Target, phosphoribosyl-ATP pyrophosphatase from Corynebacterium diphtheriae: MKNFDSLYHELAERAEKRPEGSGTVAALNSSLHTLGKKVIEEAGEVWLAAEYQSDAELAEEISQLMYWAQVIMIKRGLTPEDIYKYL

Starting antibody Fv (chains numbered sequentially and prefixed H: or L:, with target residues unprefixed): VH: EVQLVQSGAEVKKPGSSVKVSCKASGGISSFLDISWVRQAPGQGLEWMGGIDVILDIRNYAQKFQGRVTITADESTSTAYMELSSLRSEDTAVYYCARSKQNYGDDRSYLRSWGQGTLVTVSS VL: NFMLTQPHSVSESPGKTVTISCTRSSGSIGKFIVYWYQQRPGSAPTTVIYRNSERASGVPDRFSGSIDSSSNSASLTISGLKTEDEADYYCQSTVNNSFYMVFGGGTKLTVL

Predicted starting complex, target first:
């Protein structure tokens, strides 16, 4: 089962290996502006799921918000440790 | 929650094109991921392709590559599917559906579906 | 590419349990994940099961999904059958590293 650290390492590997057909590779080819729009979109999905949808649907939306945050981290050269020190 | 409303039924001649619209409403975020699925009379569901508007990504099933064009207008929250060089076997109900793509594992599924648009191709 | 094979039709009496299978021709079905859709006559499809076993909002708990790795198949199980469950049911999955969607051929459920 993935967690924040293992997801990050998986995405970093995709960033390095650039497998064909990867959604993450396509995302990394996007601008920070575009990635910011994906974060805002996913935050909106979390809000709607929190108010109106099932626990499983909400958990999926939260997982995707985490995903897009990590794409930005990779793009900016941040690691999970850089994030944890502010928790 | 998010509702999808499609354009009305169309009757087309072989060799022509059809463009079906799909307008989204009721969501907080912009209209981003739409797939198109068709169903010929008495037949099953067939995925044609999809779009992620923010990433500007379009994917088409190989069967339709070259004949289908999927576009979107983010400002009006409307997606479009255009199918060209129509044949009688293209007679079907065309559905739009909001896609959910899990980018962590690249798995996708369909959520809210539009009501469907009957396209009839006949001489 | 791969195929998802479903029985053409299944039938069962009200109150009983039915299972609709979905067999993947290549690649592990558990790895690629399965989604299920219901289509009542004359209506657009609706999502009933996502990610193998999770019910969509508003779907009764008598609907369940499962995976059998040994047969490389997914199953939709409907217990306590009601006449309103009479519909076509489709499984759907994807390919690795792709957003391409593939549907099964569909199964017509008749509640006798």
């Amino acid at each position: 089962m993935k967690n924040f650290d293992s997801l990050y390492h998986e995405l970093a590997e995709r960033a390095e290996k650039r497998p064909e057909g990867s959604g993450t590779v396509a995302a990394l080819n996007s601008s920070l502006h575009t990635l910011g729009k994906k974060v805002i979109e996913e935050a909106g999905e979390v809000w709607l799921a929190a108010e109106y949808q099932s626990d499983a649907e909400l958990a999926e939306e939260i997982s995707q918000l985490m995903y897009w945050a990590q794409v930005i981290m990779i793009k900016r050269g941040l690691t999970p440790e850089d994030i944890y020190k502010y928790l | 929650e998010v509702q999808l409303v499609q354009s009305g039924a169309e009757v087309k001649k072989p060799g022509s094109s059809v463009k079906v619209s799909c307008k989204a409403s009721g969501g907080i975020s912009s209209f981003l991921d739409i797939s198109w699925v068709r169903q010929a009379p008495g037949q099953g569901l067939e995925w044609m392709g999809g779009i992620d508007v923010i990433l500007d990504i379009r994917n088409y099933a190989q069967k339709f590559q070259g004949r289908v064009t999927i576009t979107a207008d983010e400002s009006t929250s409307t997606a479009y599917m255009e199918l060209s060089s129509l044949r009688s076997e293209d007679t079907a109900v065309y559905y739009c559906a909001r896609s959910k793509q899990n980018y962590g594992d690249d798995r996708s599924y369909l959520r809210s579906w539009g009501q469907g648009t009957l396209v009839t191709v006949s001489s | 590419n791969f195929m998802l094979t479903q029985p053409h039709s299944v039938s069962e009496s009200p109150g009983k349990t039915v299972t609709i299978s979905c067999t993947r021709s290549s690649g592990s079905i558990g790895k690629f994940i399965v989604y299920w859709y219901q289509q009542r006559p004359g209506s657009a499809p609706t999502t009933v099961i996502y990610r193998n076993s999770e019910r969509a909002s508003g779907v009764p708990d008598r609907f369940s999904g499962s995976i059998d790795s040994s047969s490389n198949s997914a199953s939709l199980t409907i217990s306590g059958l009601k006449t309103e469950d009479e519909a076509d049911y489709y499984c759907q999955s994807t390919v690795n590293n792709s957003f391409y969607m593939v549907f099964g051929g569909g199964t017509k459920l008749t509640v006798l």

Nothing here is measured; every structure and every effect on binding is a computed prediction.

## Step 1

H:Ile54 rests against Lys37, Lys38 and Glu41, H:Asp105 has no stable partner, and H:Asp106 grazes Arg14 and Gly21 through Gly23. Do H:Ile54→Glu, H:Asp105→Tyr and H:Asp106→Gln together leave affinity intact?

Result: No, predicted affinity drops, and the starting design remains the reference, the best so far on which each step builds. H:Glu54 forms salt bridges with both lysines but lies near Glu41, while H:Tyr105 meets Lys2 and H:Gln106 meets Arg14 and Ser22. Repulsion and lost packing at H:54 may outweigh these gains.

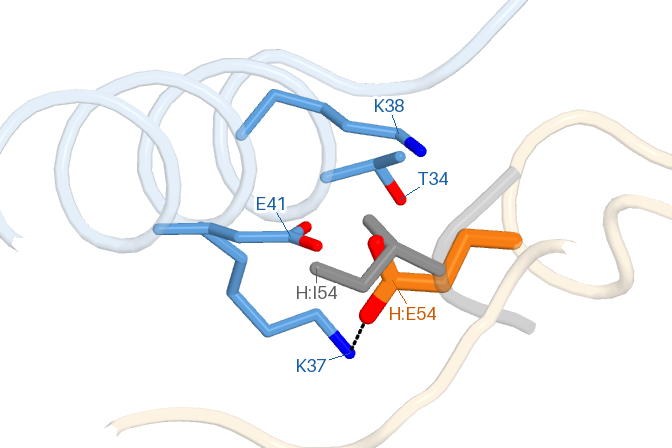
H:Ile54→Glu beside Lys37, Lys38 and Glu41, with the old side chain gray, the new one orange and target residues blue. Only one of the repeated predictions is pictured each time, with dashes for its possible hydrogen bonds; only those that persist from model to model count as bonds in the text.

## Step 2

H:Leu55 contacts Lys38 and Trp68, H:Asn102 hydrogen-bonds to Gln64, and the H:Gly104 backbone bonds to Lys2 and Arg14. Suppose H:Leu55→Met, H:Asn102→Ser and H:Gly104→Tyr are introduced. What happens to binding?

Result: It is predicted to improve, and this becomes the reference. H:Tyr104 nestles among Lys2, Leu7, Glu10, Leu11, Arg14 and Tyr67, hydrogen-bonding to Lys2 and Glu10. H:Met55 adds Ala27, while H:Ser102 only skims Gln64. Filling a partly hydrophobic pocket plausibly helps, though the three mutations share the credit.

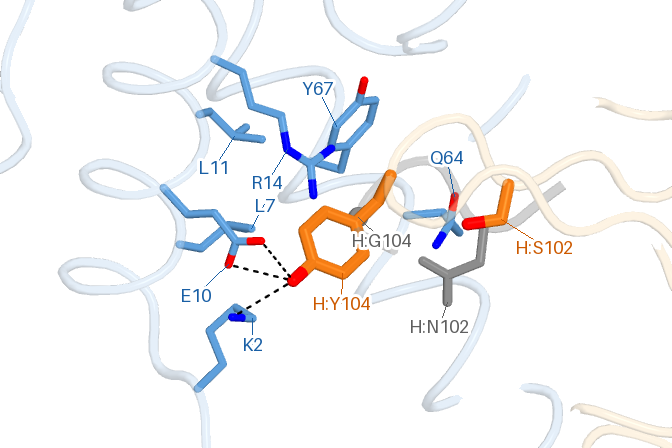
H:Gly104→Tyr and H:Asn102→Ser with Lys2, Glu10, Arg14, Gln64 and Tyr67.

## Step 3

H:Ser29 grazes Glu41. Is H:Ser29→Asn enhancing, neutral or detrimental for affinity?

Result: Neutral, by prediction, so the reference stands. Asparagine only brushes Ile40, Glu41 and Gly44, probably too lightly to matter.

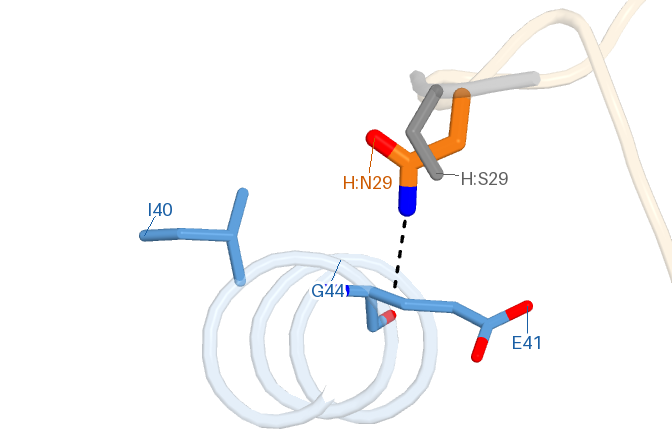
H:Ser29→Asn near Ile40, Glu41 and Gly44.

## Step 4

H:Phe31 makes no lasting target contact in this reference. What affinity change is expected for H:Phe31→Tyr?

Result: None to speak of is predicted, and phenylalanine stays. The tyrosine leans on Lys37 while H:Glu74 loses its salt bridge to that lysine, perhaps an even trade.

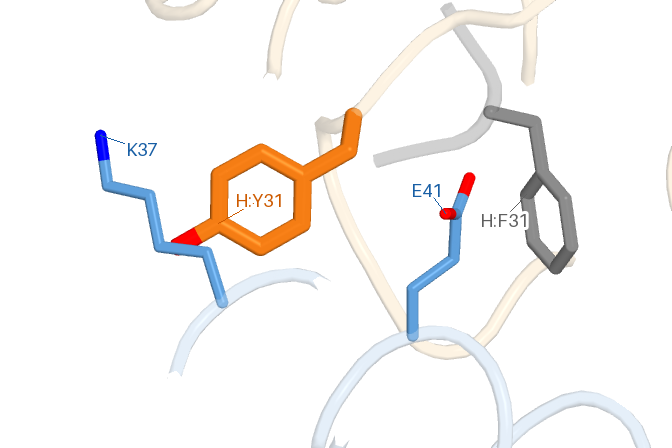
H:Phe31→Tyr near Lys37 and Glu41, with the old binder overlaid on the new pose.

## Step 5

L:Arg51 just reaches Glu60. Does L:Arg51→Glu leave affinity intact?

Result: Yes, computed affinity holds, and the reference is unchanged. The new carboxylate sits near Glu60, but L:Tyr50 gains contact with that residue, possibly offsetting the repulsion.

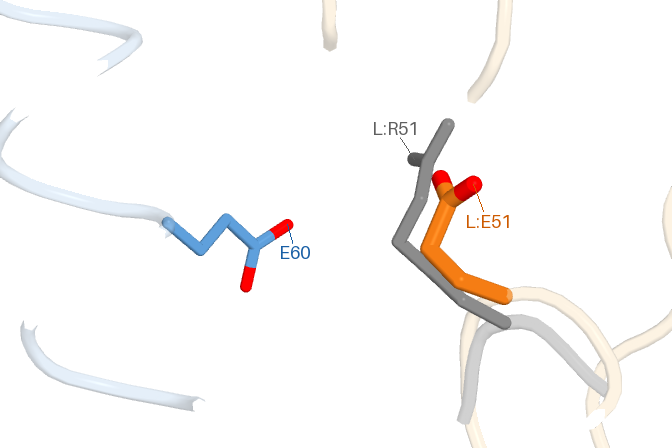
L:Arg51→Glu beside Glu60.

## Step 6

Framework residue L:Tyr50 lies against Glu57 and hydrogen-bonds to its backbone. Suppose L:Tyr50→His is introduced. How does binding respond?

Result: Little change is predicted, and tyrosine stays. Histidine keeps the packing without the hydrogen bond, suggesting that the bond contributes little.

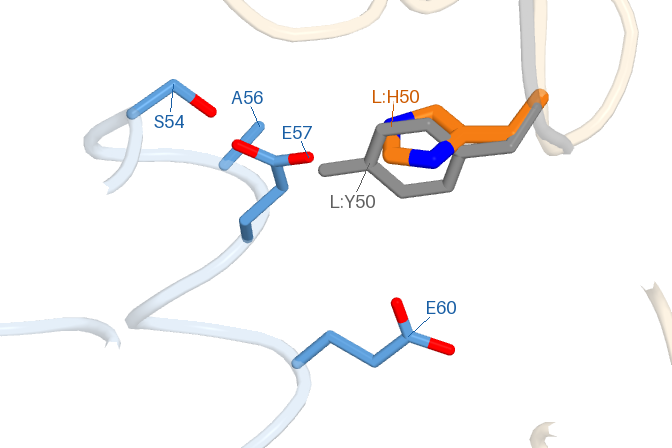
L:Tyr50→His near Ala56, Glu57 and Glu60.

## Step 7

H:Arg98 forms a salt bridge with Glu45. Is H:Arg98→Asn enhancing, neutral or detrimental?

Result: Neutral for modelled affinity, and it is not kept. Asparagine has no stable partner, while H:Ser102 gains a hydrogen bond to Gln64. H:Arg111 also pairs with Glu45, which may make the lost bridge dispensable.

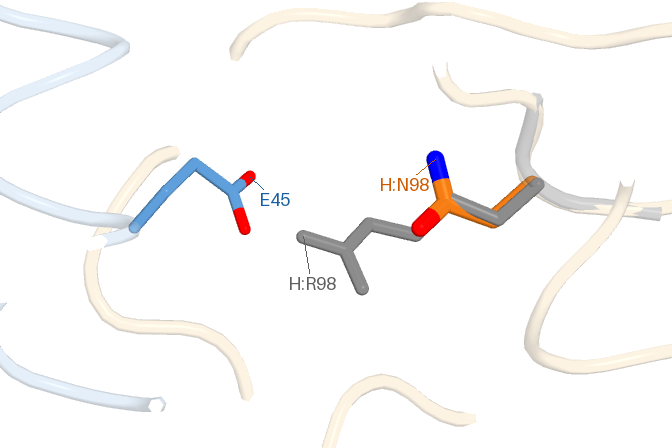
H:Arg98→Asn beside Glu45.

## Step 8

H:Asp106 hydrogen-bonds to the Gly23 backbone. What affinity change is expected for H:Asp106→Leu?

Result: A predicted increase, making this the reference. Leucine merely brushes Gly21 and Gly23, and H:Met55 loses Ala27, so the contacts do not explain the gain. One possibility is that binding no longer strips water from a charged group.

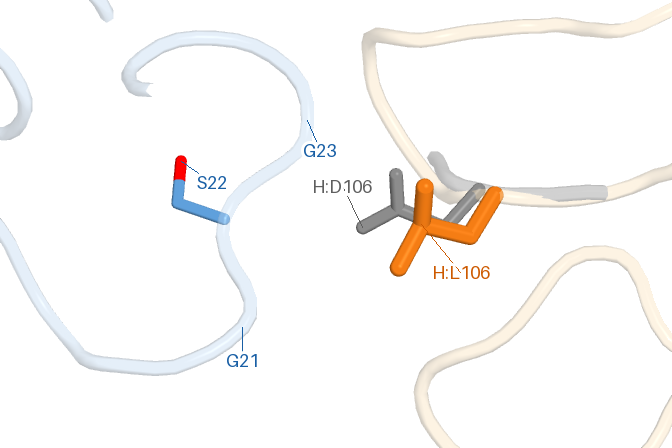
H:Asp106→Leu beside Gly21, Ser22 and Gly23.

## Step 9

H:Met55 contacts Ser30, Lys38 and Trp68, H:Ser102 skims Gln64, and L:Asn97 grazes Gly21. Do H:Met55→Phe, H:Ser102→Glu and L:Asn97→Pro leave affinity intact?

Result: No, predicted affinity falls sharply, and the reference stands. H:Phe55 adds Ala27 and Thr34, and L:Pro97 settles on Gly21, but H:Glu102 approaches Glu60. H:Asp33 and H:Asp52 both lose salt bridges to Lys38. Repulsion and broken ion pairs could each contribute.

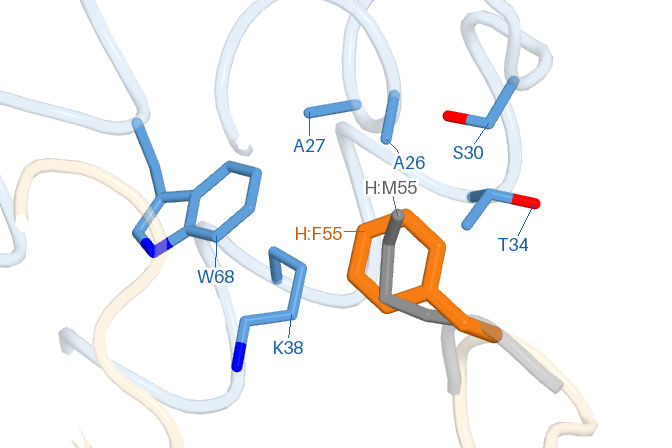
H:Met55→Phe among Ala27, Ser30, Thr34, Lys38 and Trp68.

## Step 10

L:Ser57 hydrogen-bonds to Glu57 and the Ser54 backbone. Suppose L:Ser57→His is introduced. What happens to binding?

Result: Hardly any change is computed, and serine stays. Histidine contacts Tyr52 and Gln53, bonds to the Tyr52 backbone and holds Glu57 through its own backbone, apparently an equivalent arrangement.

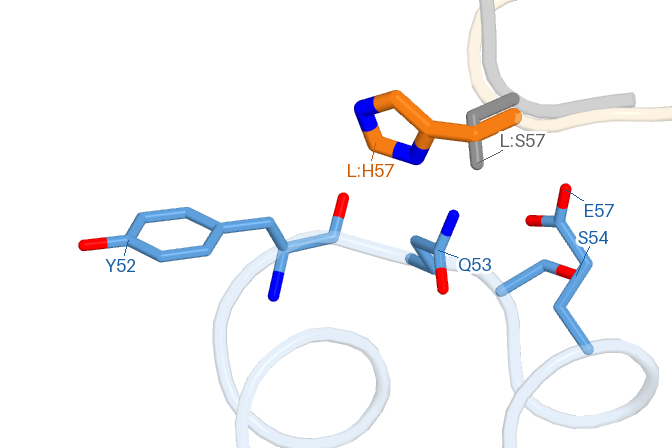
L:Ser57→His with Tyr52, Gln53, Ser54 and Glu57.

## Step 11

H:Ile28 covers Gly44, Trp47 and Leu48, H:Tyr104 fills the pocket around Leu7 and Tyr67, and H:Tyr109 hydrogen-bonds to Glu60. Is combining H:Ile28→Glu, H:Tyr104→Phe and H:Tyr109→Glu enhancing, neutral or detrimental?

Result: Detrimental to predicted affinity, so none is kept. H:Glu28 leaves the hydrophobic patch, and H:Phe104 keeps the packing but loses the hydrogen bonds to Lys2 and Glu10. H:Glu109 faces the like-charged Glu60, although H:Arg107 gains a salt bridge there. Any of the three could be costly.

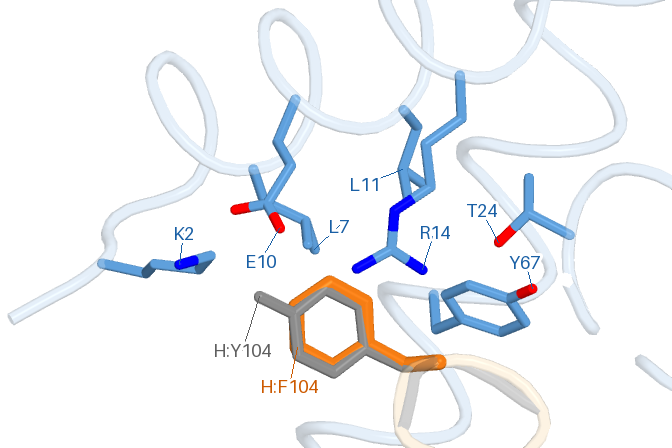
H:Tyr104→Phe among Lys2, Leu7, Glu10 and Tyr67.

## Step 12

H:Ser102 lightly touches Gln64. What affinity change is expected for H:Ser102→Asp?

Result: A predicted decrease, so serine stays. Aspartate gains a hydrogen bond to Gln64, but H:Tyr104 loses its packing against Glu10. Negative charge may be unwelcome near this acidic helix, consistent with the glutamate in step 9.

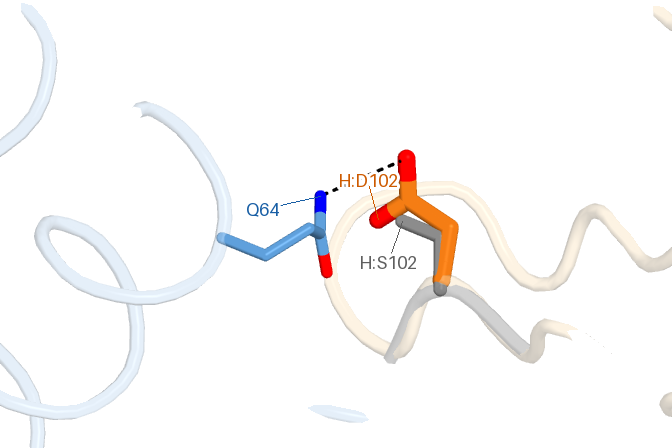
H:Ser102→Asp beside Gln64.

## Step 13

H:Tyr103 lies against Gly23, Tyr67 and Trp68, H:Tyr104 occupies its pocket, and H:Arg111 pairs with Glu45 and Glu61. Do H:Tyr103→Ala, H:Tyr104→Trp and H:Arg111→Lys leave affinity intact?

Result: No, modelled affinity drops steeply, and the reference stands. H:Ala103 retains only Tyr67, and H:Trp104 only Lys2 and Leu7. H:Lys111 keeps Glu61 but trades Glu45 for a hydrogen bond to Gln53. Lost packing at two adjacent CDR-H3 positions is a likely cause.

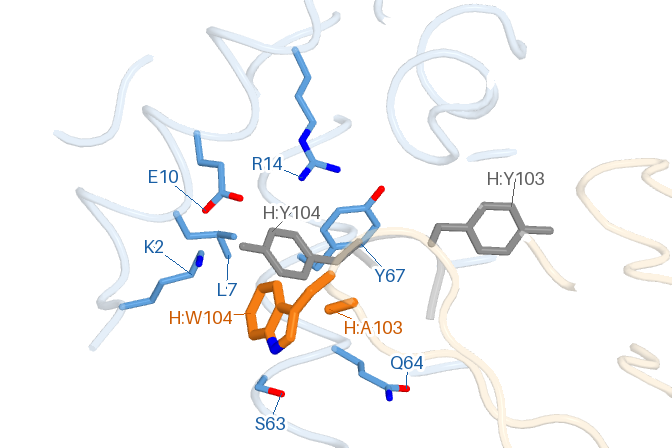
H:Tyr104→Trp and H:Tyr103→Ala with Lys2, Leu7, Gln64 and Tyr67.

## Step 14

H:Ile28 contacts Gly44, Trp47 and Leu48, H:Ser102 skims Gln64, and H:Arg111 bridges Glu45 and Glu61. Suppose H:Ile28→Phe, H:Ser102→Phe and H:Arg111→Tyr are introduced. How does binding respond?

Result: Little change is predicted, and none is kept. H:Phe28 holds Trp47 and Leu48, and H:Phe102 lies against Glu60 and Gln64. H:Tyr111 gives up both salt bridges, while H:Lys100 switches from Glu42 to Glu45. New packing may compensate for lost charge pairing.

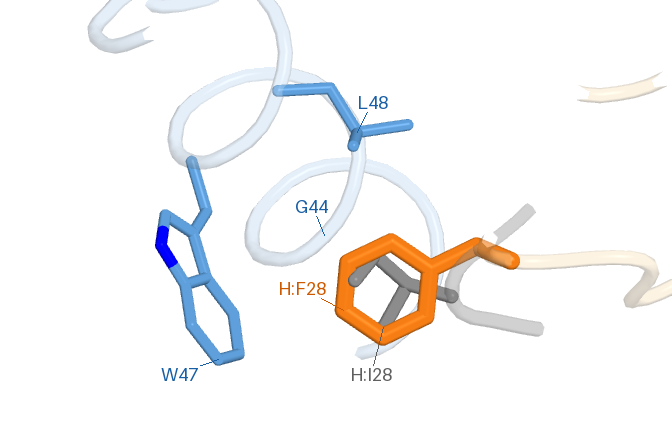
H:Ile28→Phe beside Gly44, Trp47 and Leu48.

## Step 15

H:Tyr104 contacts Lys2, Leu7, Glu10, Leu11, Arg14 and Tyr67. Is H:Tyr104→Asp enhancing, neutral or detrimental?

Result: Strongly detrimental to computed affinity, so tyrosine stays. Aspartate touches only Tyr67. This single mutation isolates the position's importance: a short, charged side chain presumably suits the leucine-lined pocket poorly.

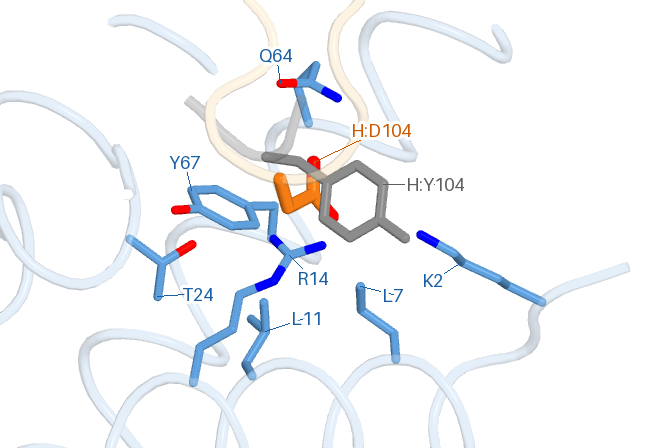
H:Tyr104→Asp with Leu7, Leu11, Arg14 and Tyr67.

## Step 16

H:Phe31 rests on Lys37 in the current reference, H:Tyr104 bonds to Lys2 and Glu10 in its pocket, and L:Arg51 grazes Glu60. What affinity change is expected for H:Phe31→Leu, H:Tyr104→Arg and L:Arg51→Leu together?

Result: A predicted decrease, and the reference stands. H:Leu31 loses Lys37, while L:Leu51 still grazes Glu60. H:Arg104 pairs with Glu10 but packs less widely and sits near the positive Lys2, which may explain part of the loss.

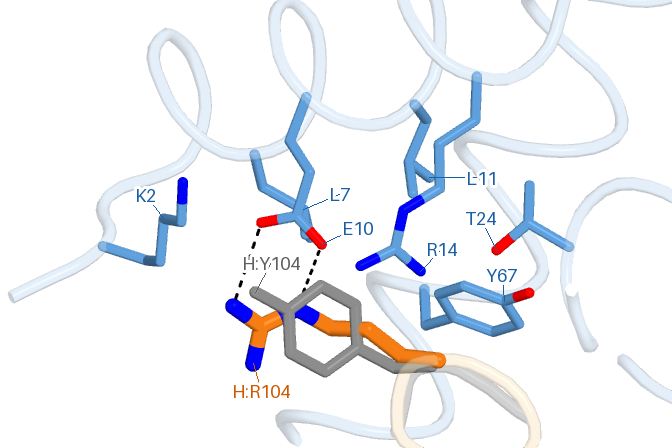
H:Tyr104→Arg among Lys2, Leu7, Glu10 and Tyr67.

## Step 17

H:Leu32 has no stable partner, H:Asp33 pairs with Lys38 but lies near Glu41, and H:Tyr104 fills its pocket. Do H:Leu32→Gly, H:Asp33→Val and H:Tyr104→Leu leave affinity intact?

Result: Yes, predicted affinity holds, though none is kept. H:Leu104 retains Leu7, Tyr67 and its backbone bond to Arg14. H:Val33 sheds both the salt bridge and the repulsion, while H:Ser30 and the H:Gly32 backbone bond to Glu41. Gains there may offset a less completely filled pocket.

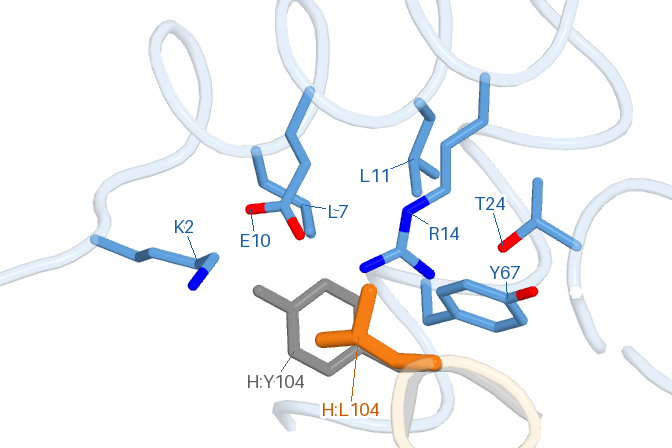
H:Tyr104→Leu with Leu7, Arg14 and Tyr67.

## Step 18

L:Lys31 makes no lasting target contact. Suppose L:Lys31→Asp is introduced. What happens to binding?

Result: Little change is expected, and lysine stays. Aspartate finds no partner either, so the charge reversal is probably too distant to matter.

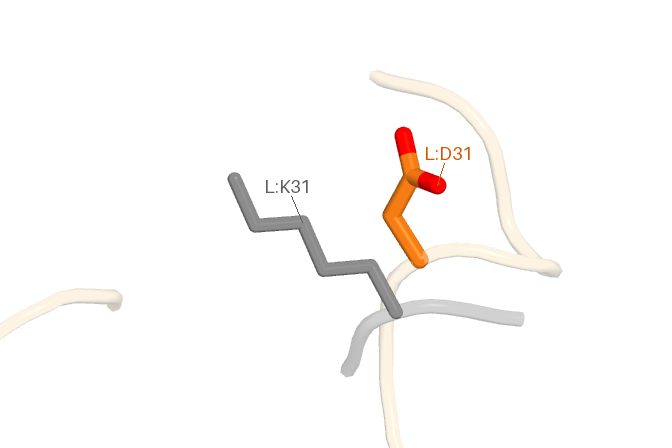
L:Lys31→Asp, with no target residue close enough to draw.

## What the target favors

The best design is the reference from step 8: VH: EVQLVQSGAEVKKPGSSVKVSCKASGGISSFLDISWVRQAPGQGLEWMGGIDVIMDIRNYAQKFQGRVTITADESTSTAYMELSSLRSEDTAVYYCARSKQSYYDLRSYLRSWGQGTLVTVSS VL: NFMLTQPHSVSESPGKTVTISCTRSSGSIGKFIVYWYQQRPGSAPTTVIYRNSERASGVPDRFSGSIDSSSNSASLTISGLKTEDEADYYCQSTVNNSFYMVFGGGTKLTVL

It carries H:Leu55→Met, H:Asn102→Ser, H:Gly104→Tyr and H:Asp106→Leu, and is predicted to bind far better than the start.

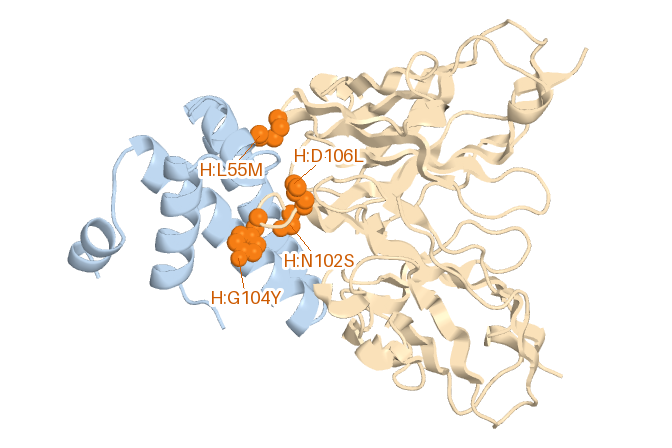
The final complex, with the target pale blue, the binder pale orange and the mutated side chains as orange spheres.

The predictions favor an interface centered on CDR-H3. Tyrosine at H:104 offers a ring for Leu7, Leu11 and Tyr67 and a hydroxyl for Lys2 and Glu10. Leucine is tolerated there alongside CDR-H1 mutations, whereas phenylalanine, arginine and tryptophan appear only in losing combinations. H:Tyr103 extends the packing to Trp68, and H:106 does better with leucine than aspartate.

Around this core, the models favor hydrophobic side chains at H:28 against Trp47 and Leu48, and at H:54 and H:55 near Lys38, though this evidence comes from combined mutations. H:Asp52 pairs with Lys38, while H:Lys100 and H:Arg111 complement Glu42, Glu45 and Glu61, apparently with some redundancy. The light-chain mutations tried alone change little.

The predictions argue most clearly against aspartate at H:104 or H:102. More tentatively, they disfavor glutamate at H:28, H:54, H:102 or H:109, removing the H:Tyr103 ring, and losing both salt bridges to Lys38.